# Editing a minibinder against a bacterial GIY-YIG nuclease family protein

Our target, a GIY-YIG nuclease family protein from bacteria: MNIIFDEHEFSLPTRIAEWEPPKKPGLYVILKADLSSSPIPLKPIYFGQTRNFAERGFLKSHENYKYWVKEAGSEDSIFIAIYIMLGSIEEERKTMEDDLIAKYRPVCN

Our starting design, an 82-residue minibinder: MKKLTIMERAEILLKFLKEEFPDIKDEYLSIKIKKNGGFSFIFHVKGKEVEIPPEKIENLNPEELKEYAKEVAEEMLKKLSQ

Modelled complex:
Amino acid sequence: MNIIFDEHEFSLPTRIAEWEPPKKPGLYVILKADLSSSPIPLKPIYFGQTRNFAERGFLKSHENYKYWVKEAGSEDSIFIAIYIMLGSIEEERKTMEDDLIAKYRPVCN
Amino acid sequence: MKKLTIMERAEILLKFLKEEFPDIKDEYLSIKIKKNGGFSFIFHVKGKEVEIPPEKIENLNPEELKEYAKEVAEEMLKKLSQ
């Protein structure tokens, strides 16, 4: 089941260990498994953008990766969903990223 | 006695919604996360959307979910005719 933030339909959330990055630009959301706060077990903790999801150093080499793991409690509790933005420039992606951060106030941003 | 989860109720609802639109193959549900931390399900048909608040289904058994699917389908048909 795909997940919507604001008016943007993101992909089905996938465990980061099982996720296959496409060679495409867009936005992503990092989610944690969280059974204590909602009947929906996934909570957004970080929004980001990239010109290429498949670029070297994405996710596990991300500067915030250790904070995502700490917030989620384990690497196995971290999920990703993406919103592909073909033909986008960095300014467009950063504008949408900033808007989502402002609306959802994720703890790791 | 096991209680149905909200996600199980949504899947049952989608099953009955597909029965209301038997000739359509692209209908689906998504989950909209609200900025206040709440959520809704969104039913999609041909680019049109019907919002399904979880409060509407959280206490429905499968028979009641089938009847509610008819109400959702009527709302969707109105949007498809616009």

Let's look at the site. The binder's first strand paired with the target's N-terminal segment, with backbone hydrogen bonds from binder Ile31 and Ile33 to target Asn2 and Ile4. Around that seam, the target offered hydrophobic Met1, Ile3 and Phe5, a loop bearing Pro39 and Ile40, and a helix bearing Lys103 and Tyr104.

Every structure and binding outcome here was computed rather than measured. In each round, a script edited the best design so far, which we'll call the baseline.

## Round 1: p.Ile33Leu, p.Ile42Val, p.Glu49Trp

Binder Ile33 lay against target Ile3, Phe5 and Tyr104, and binder Ile42 against target Ile4. Glu49, on the binder's third strand, had no lasting partner.

Predicted affinity rose, and this became the baseline. Trp49 reached target Ile4 and Glu7, Val42 kept its contact, and Leu33 stopped packing against Tyr104 but retained its backbone bonds. The broad indole plausibly helped by covering Ile4, though no edit was tested alone.

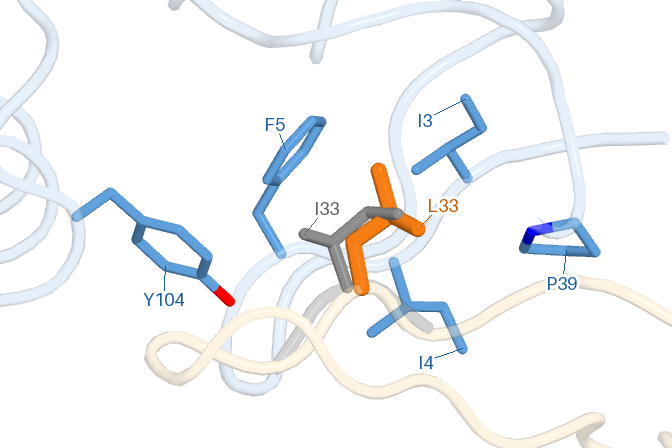
Here is p.Ile33Leu near target Ile3, Phe5 and Tyr104, with the old side chain gray, the new orange and target residues blue. Dashes in these pictures mark polar contacts in a single prediction; the discussion ignores those that don't recur across predictions.

## Round 2: p.Glu11Leu, p.Leu33Thr, p.Phe41Met

Binder Glu11, in the first helix, grazed target Met1, while Phe41, on the second strand, rested against it. Binder Leu33 met target Ile3 and Phe5.

The variant scored far below the baseline and could not be placed reliably. Small, polar threonine may have left the hydrophobic patch poorly covered.

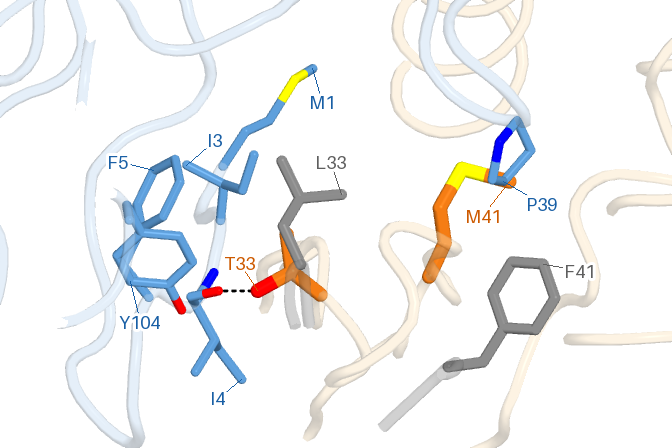
We see p.Leu33Thr and p.Phe41Met with target Met1, Ile3 and Phe5.

## Round 3: p.Ile31Lys, p.Leu33Gln

Both positions sat on the binder's pairing strand, Ile31 touching target Met1 and Pro39, and Leu33 touching target Ile3 and Phe5.

Predicted affinity fell sharply, and no dependable complex emerged. Burying a charge and an amide against nonpolar residues was probably too costly.

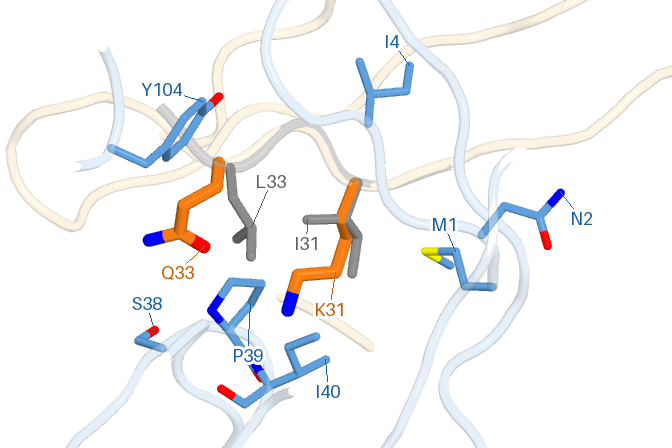
This view shows p.Ile31Lys and p.Leu33Gln with target Met1, Ile4 and Pro39.

## Round 4: p.Glu11Asp, p.Leu33Glu, p.Val42Ile

In the binder, Glu11 brushed target Met1, Leu33 covered target Ile3 and Phe5, and Val42 met target Ile4.

The combination was predicted to be strongly deleterious, leaving the binding geometry uncertain. Since Ile42 merely restored the starting residue, the likelier culprit was a carboxylate facing hydrophobic surface at position 33.

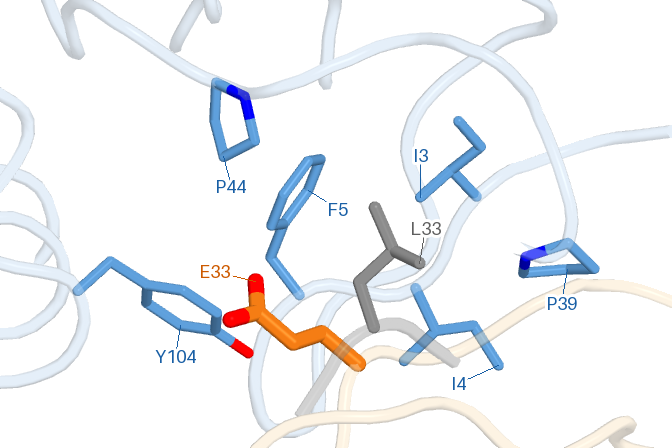
Target Ile3, Phe5 and Tyr104 frame p.Leu33Glu.

## Round 5: p.Lys34Phe

Lys34, at the end of the binder's first strand, made only glancing contact with target Tyr104.

This edit scored below the baseline. Phenylalanine also just skimmed Tyr104, so the contacts did not explain the drop.

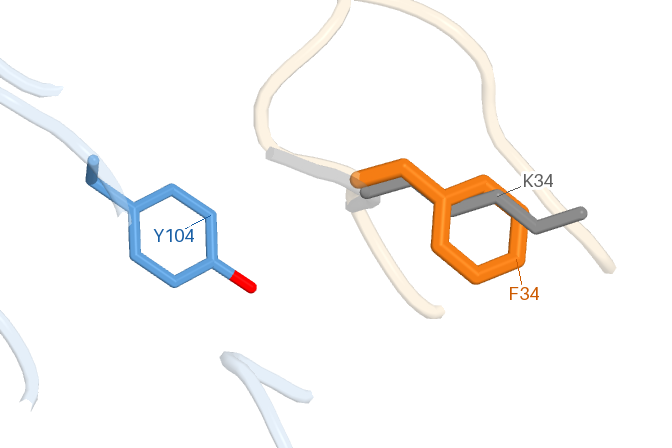
Here p.Lys34Phe appears beside target Tyr104.

## Round 6: p.Ile6Val, p.Ile31Val, p.Phe39Trp

These binder residues gathered around target Pro39. Ile6 grazed it, Ile31 touched it along with Met1, and Phe39 touched it along with Ser38.

The modelled interface deteriorated severely, with no trustworthy placement. Two shorter side chains and a bulkier ring may have spoiled the fit around the target loop.

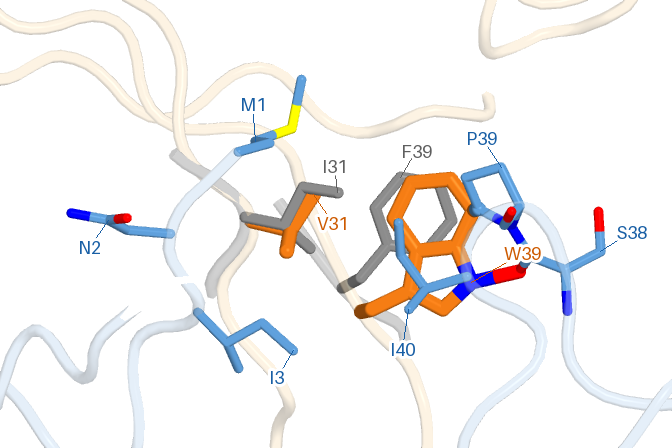
We see p.Ile31Val and p.Phe39Trp with target Met1, Ser38 and Pro39.

## Round 7: p.Tyr28Phe, p.Ile31His, p.Trp49Phe

Binder Tyr28 hydrogen-bonded to target Glu9, Ile31 contacted target Met1 and Pro39, and Trp49 lay over target Ile4 and Glu7.

Predicted affinity fell steeply, and the binder found no convincing position. The missing hydroxyl, the polar imidazole and the smaller ring could each have contributed.

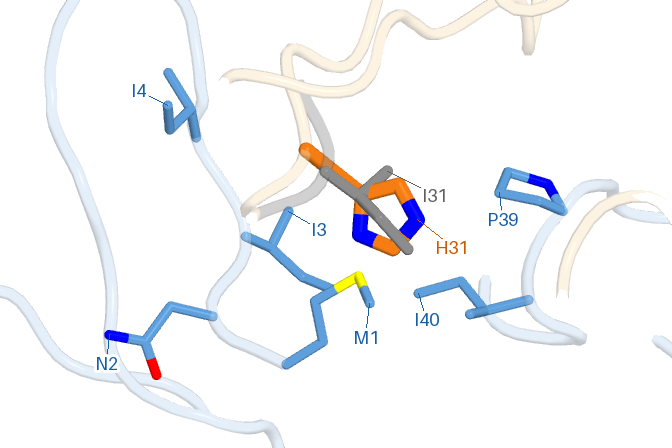
This view shows p.Ile31His with target Met1, Pro39 and Ile40.

## Round 8: p.Lys3Asn, p.Phe39Arg

Binder Lys3, in a loop, had no steady contact. Phe39, on the binder's second strand, leaned on target Ser38 and Pro39.

The pair scored above the baseline and replaced it. Asn3 stayed unengaged, but Arg39 kept contact with Pro39 and hydrogen-bonded to target Ser37 and the backbone of Ile40 and Leu42. Nearby binder residues gained packing too. Arginine's reach and hydrogen-bond donors apparently suited loop oxygens that a phenyl ring could not satisfy.

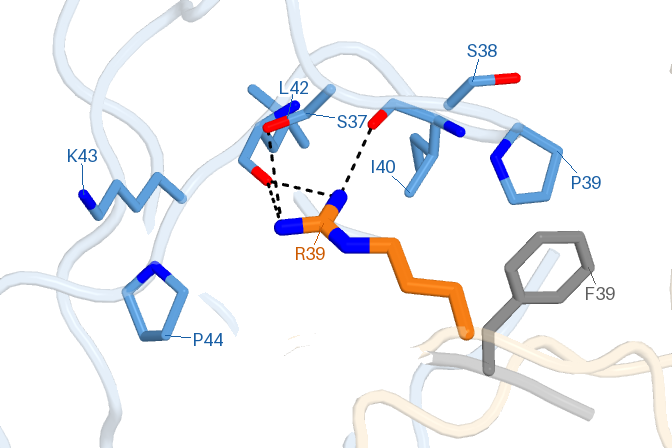
Target Ser37, Pro39, Ile40 and Leu42 frame p.Phe39Arg.

## Round 9: p.Leu29Met, p.Ile31Leu, p.Trp49Tyr

Binder Leu29 and Ile31 shared target Met1, with Ile31 also reaching target Ile40. Binder Trp49 covered target Ile4 and Glu7.

These edits were predicted to be highly deleterious. Met29 still met Met1, and Leu31 even added target Ile3 and Pro39, but Tyr49 held no steady contact. Losing the indole may have outweighed those gains, or leucine may have suited the strand less well.

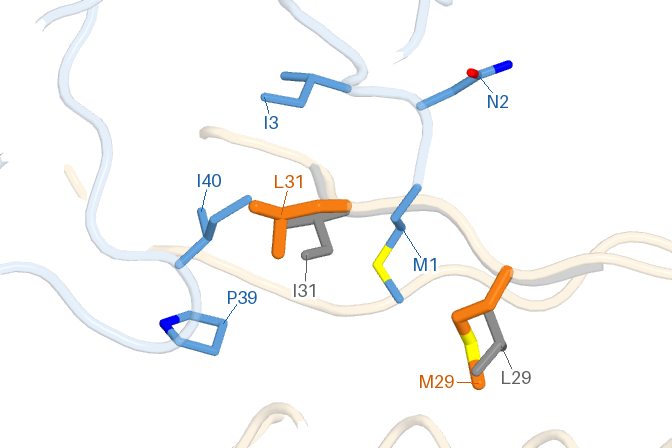
Here are p.Leu29Met and p.Ile31Leu with target Met1, Ile3, Pro39 and Ile40.

## Round 10: p.Ser30Asp, p.Arg39Leu

Binder Ser30 sat against target Asn2 and Ile4, while Arg39 bonded to the target loop.

Predicted affinity dropped heavily, with no credible bound arrangement. Leucine could not supply arginine's hydrogen bonds, and aspartate may have disturbed the strand pairing.

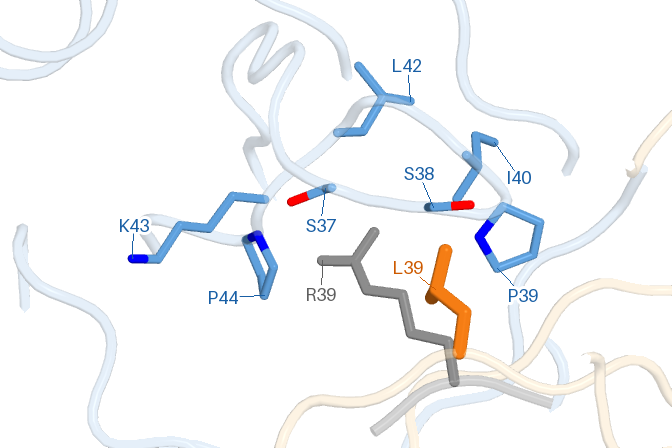
We see p.Arg39Leu with target Ser37, Pro39, Ile40 and Leu42.

## Round 11: p.Arg39Leu

Now the same edit came alone, replacing the binder side chain that bonded to target Ser37, Ile40 and Leu42.

It scored far below the baseline. Leu39 packed against Ile40 and Leu42 without those bonds, and the binder shifted, gaining some hydrophobic contacts but losing the link from its Tyr28 to target Glu9. This suggested that arginine helped set the binder's orientation.

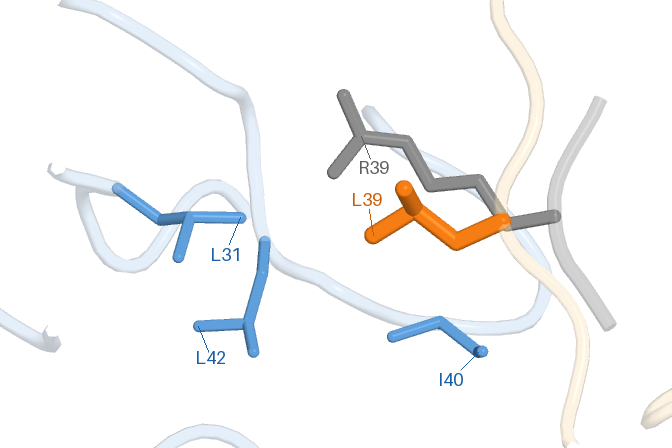
This view shows p.Arg39Leu with target Leu31, Ile40 and Leu42.

## Round 12: p.Lys32Leu, p.Trp49Val

Binder Lys32 and Trp49 both touched target Ile4, and the tryptophan extended to target Glu7.

The modelled interface deteriorated markedly. Leu32 preserved its contact, whereas Val49 lost both partners, probably because it was too short.

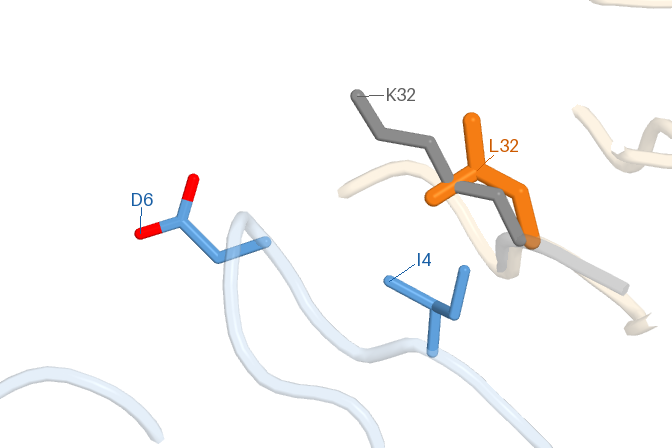
Here p.Lys32Leu appears with target Ile4 and Asp6.

## Round 13: p.Met7Gln, p.Leu29Lys, p.Leu33Lys

Binder Met7 contacted target Met1 and Pro39, Leu29 also met Met1, and Leu33 lay against target Ile3, Phe5 and Pro44.

A large fall in predicted affinity followed, without a reliable model of the complex. Polar and charged replacements likely undermined the hydrophobic face.

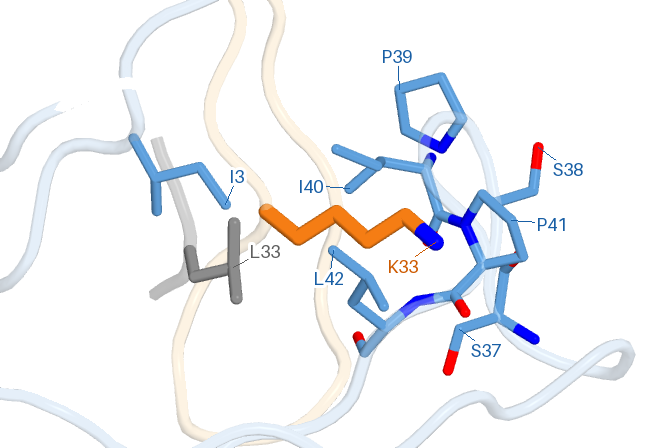
We see p.Leu33Lys with target Ile3, Pro39 and Ile40.

## Round 14: p.Lys35Pro

Lys35, in the loop after the binder's first strand, rested on target Lys103 and Tyr104.

The edit was predicted to be beneficial and was carried forward. Pro35 kept both partners, while binder Leu33 lost target Pro44, so the contacts alone gave no explanation. Proline may have stiffened the loop or relieved repulsion from Lys103.

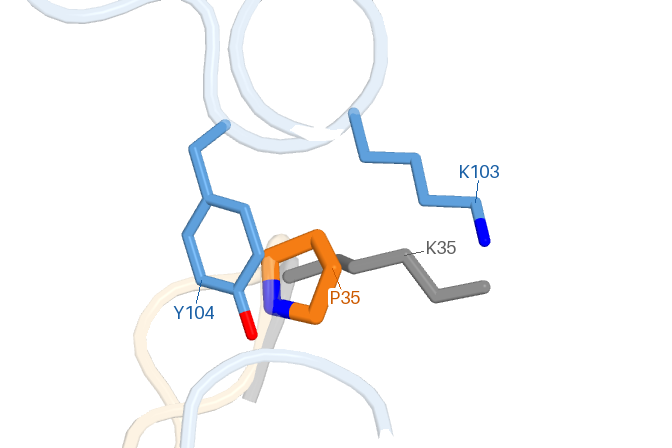
Target Lys103 and Tyr104 frame p.Lys35Pro.

## Round 15: p.Pro35Lys, p.Arg39Phe, p.Trp49Lys

Binder Pro35 touched target Lys103 and Tyr104, Arg39 bonded to the target loop, and Trp49 covered target Ile4 and Glu7.

The result scored far below the baseline. Lys35 retained only Lys103, Phe39 packed without hydrogen bonds, and Lys49 scarcely reached Glu7 despite their opposite charges. Losses at these separate patches presumably added up.

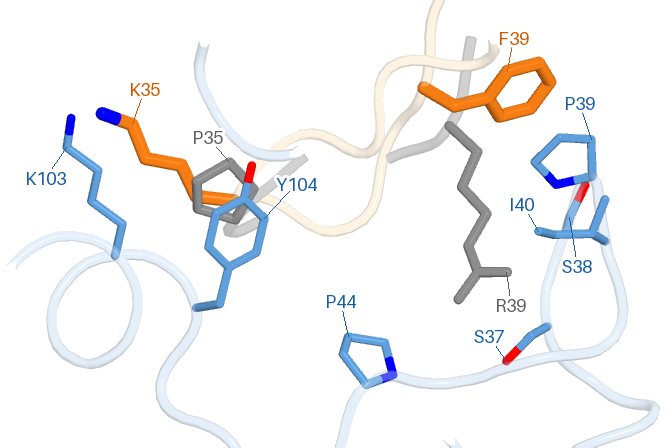
Here are p.Pro35Lys and p.Arg39Phe with target Ser38, Pro39, Lys103 and Tyr104.

## Round 16: p.Lys34Phe, p.Met76Ala, p.Ser81Ala

Binder Lys34 skimmed target Tyr104. Met76 and Ser81, in the binder's second helix, had no lasting target contact.

The modelled interface improved, giving a new baseline. Phe34 still only grazed Tyr104 and neither alanine engaged, although binder Met7 regained target Pro39 and Leu33 regained target Pro44. Since p.Lys34Phe alone had scored below an earlier baseline, the gain may have reflected the helix-friendly alanines or the changed background.

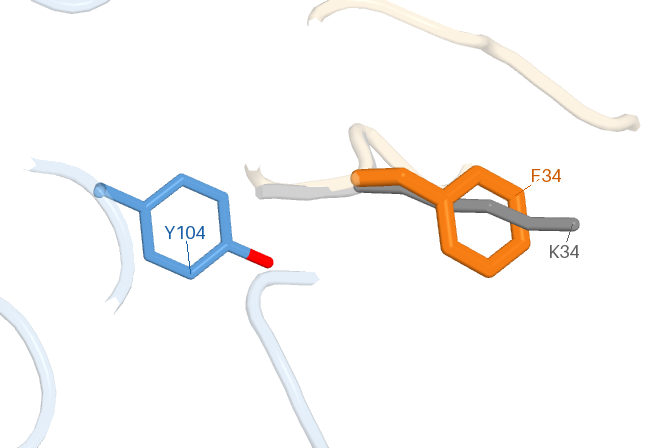
This view shows p.Lys34Phe beside target Tyr104.

## The accumulated edits

That last design was the best overall, with predicted affinity far above the start. It carried p.Lys3Asn, p.Ile33Leu, p.Lys34Phe, p.Lys35Pro, p.Phe39Arg, p.Ile42Val, p.Glu49Trp, p.Met76Ala and p.Ser81Ala.

Its sequence: MKNLTIMERAEILLKFLKEEFPDIKDEYLSIKLFPNGGRSFVFHVKGKWVEIPPEKIENLNPEELKEYAKEVAEEALKKLAQ

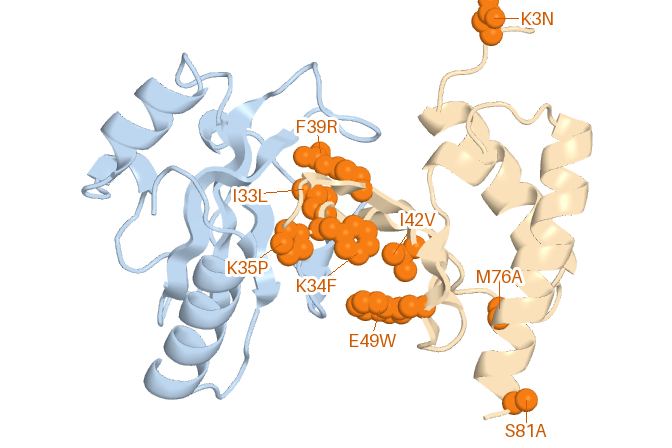
The whole complex shows the target in pale blue and the binder in pale orange, with side chains changed from the start as orange spheres.

So what did this target want? The predictions favored a binder strand paired with target Asn2 and Ile4 and backed by hydrophobic side chains: Met7, Leu29 and Ile31 around target Met1, and Leu33 against target Ile3 and Phe5. Around that core, they favored arginine at binder position 39 to hydrogen-bond with the target loop, proline at 35 beside target Lys103 and Tyr104, and tryptophan at 49 over target Ile4 and Glu7.

They disfavored leucine at binder position 39, along with every variant that made position 33 polar or charged, or replaced Ile31 or Trp49 even conservatively. Those last warnings came from combined edits, so the firmest predicted preferences were for Arg39 and Pro35.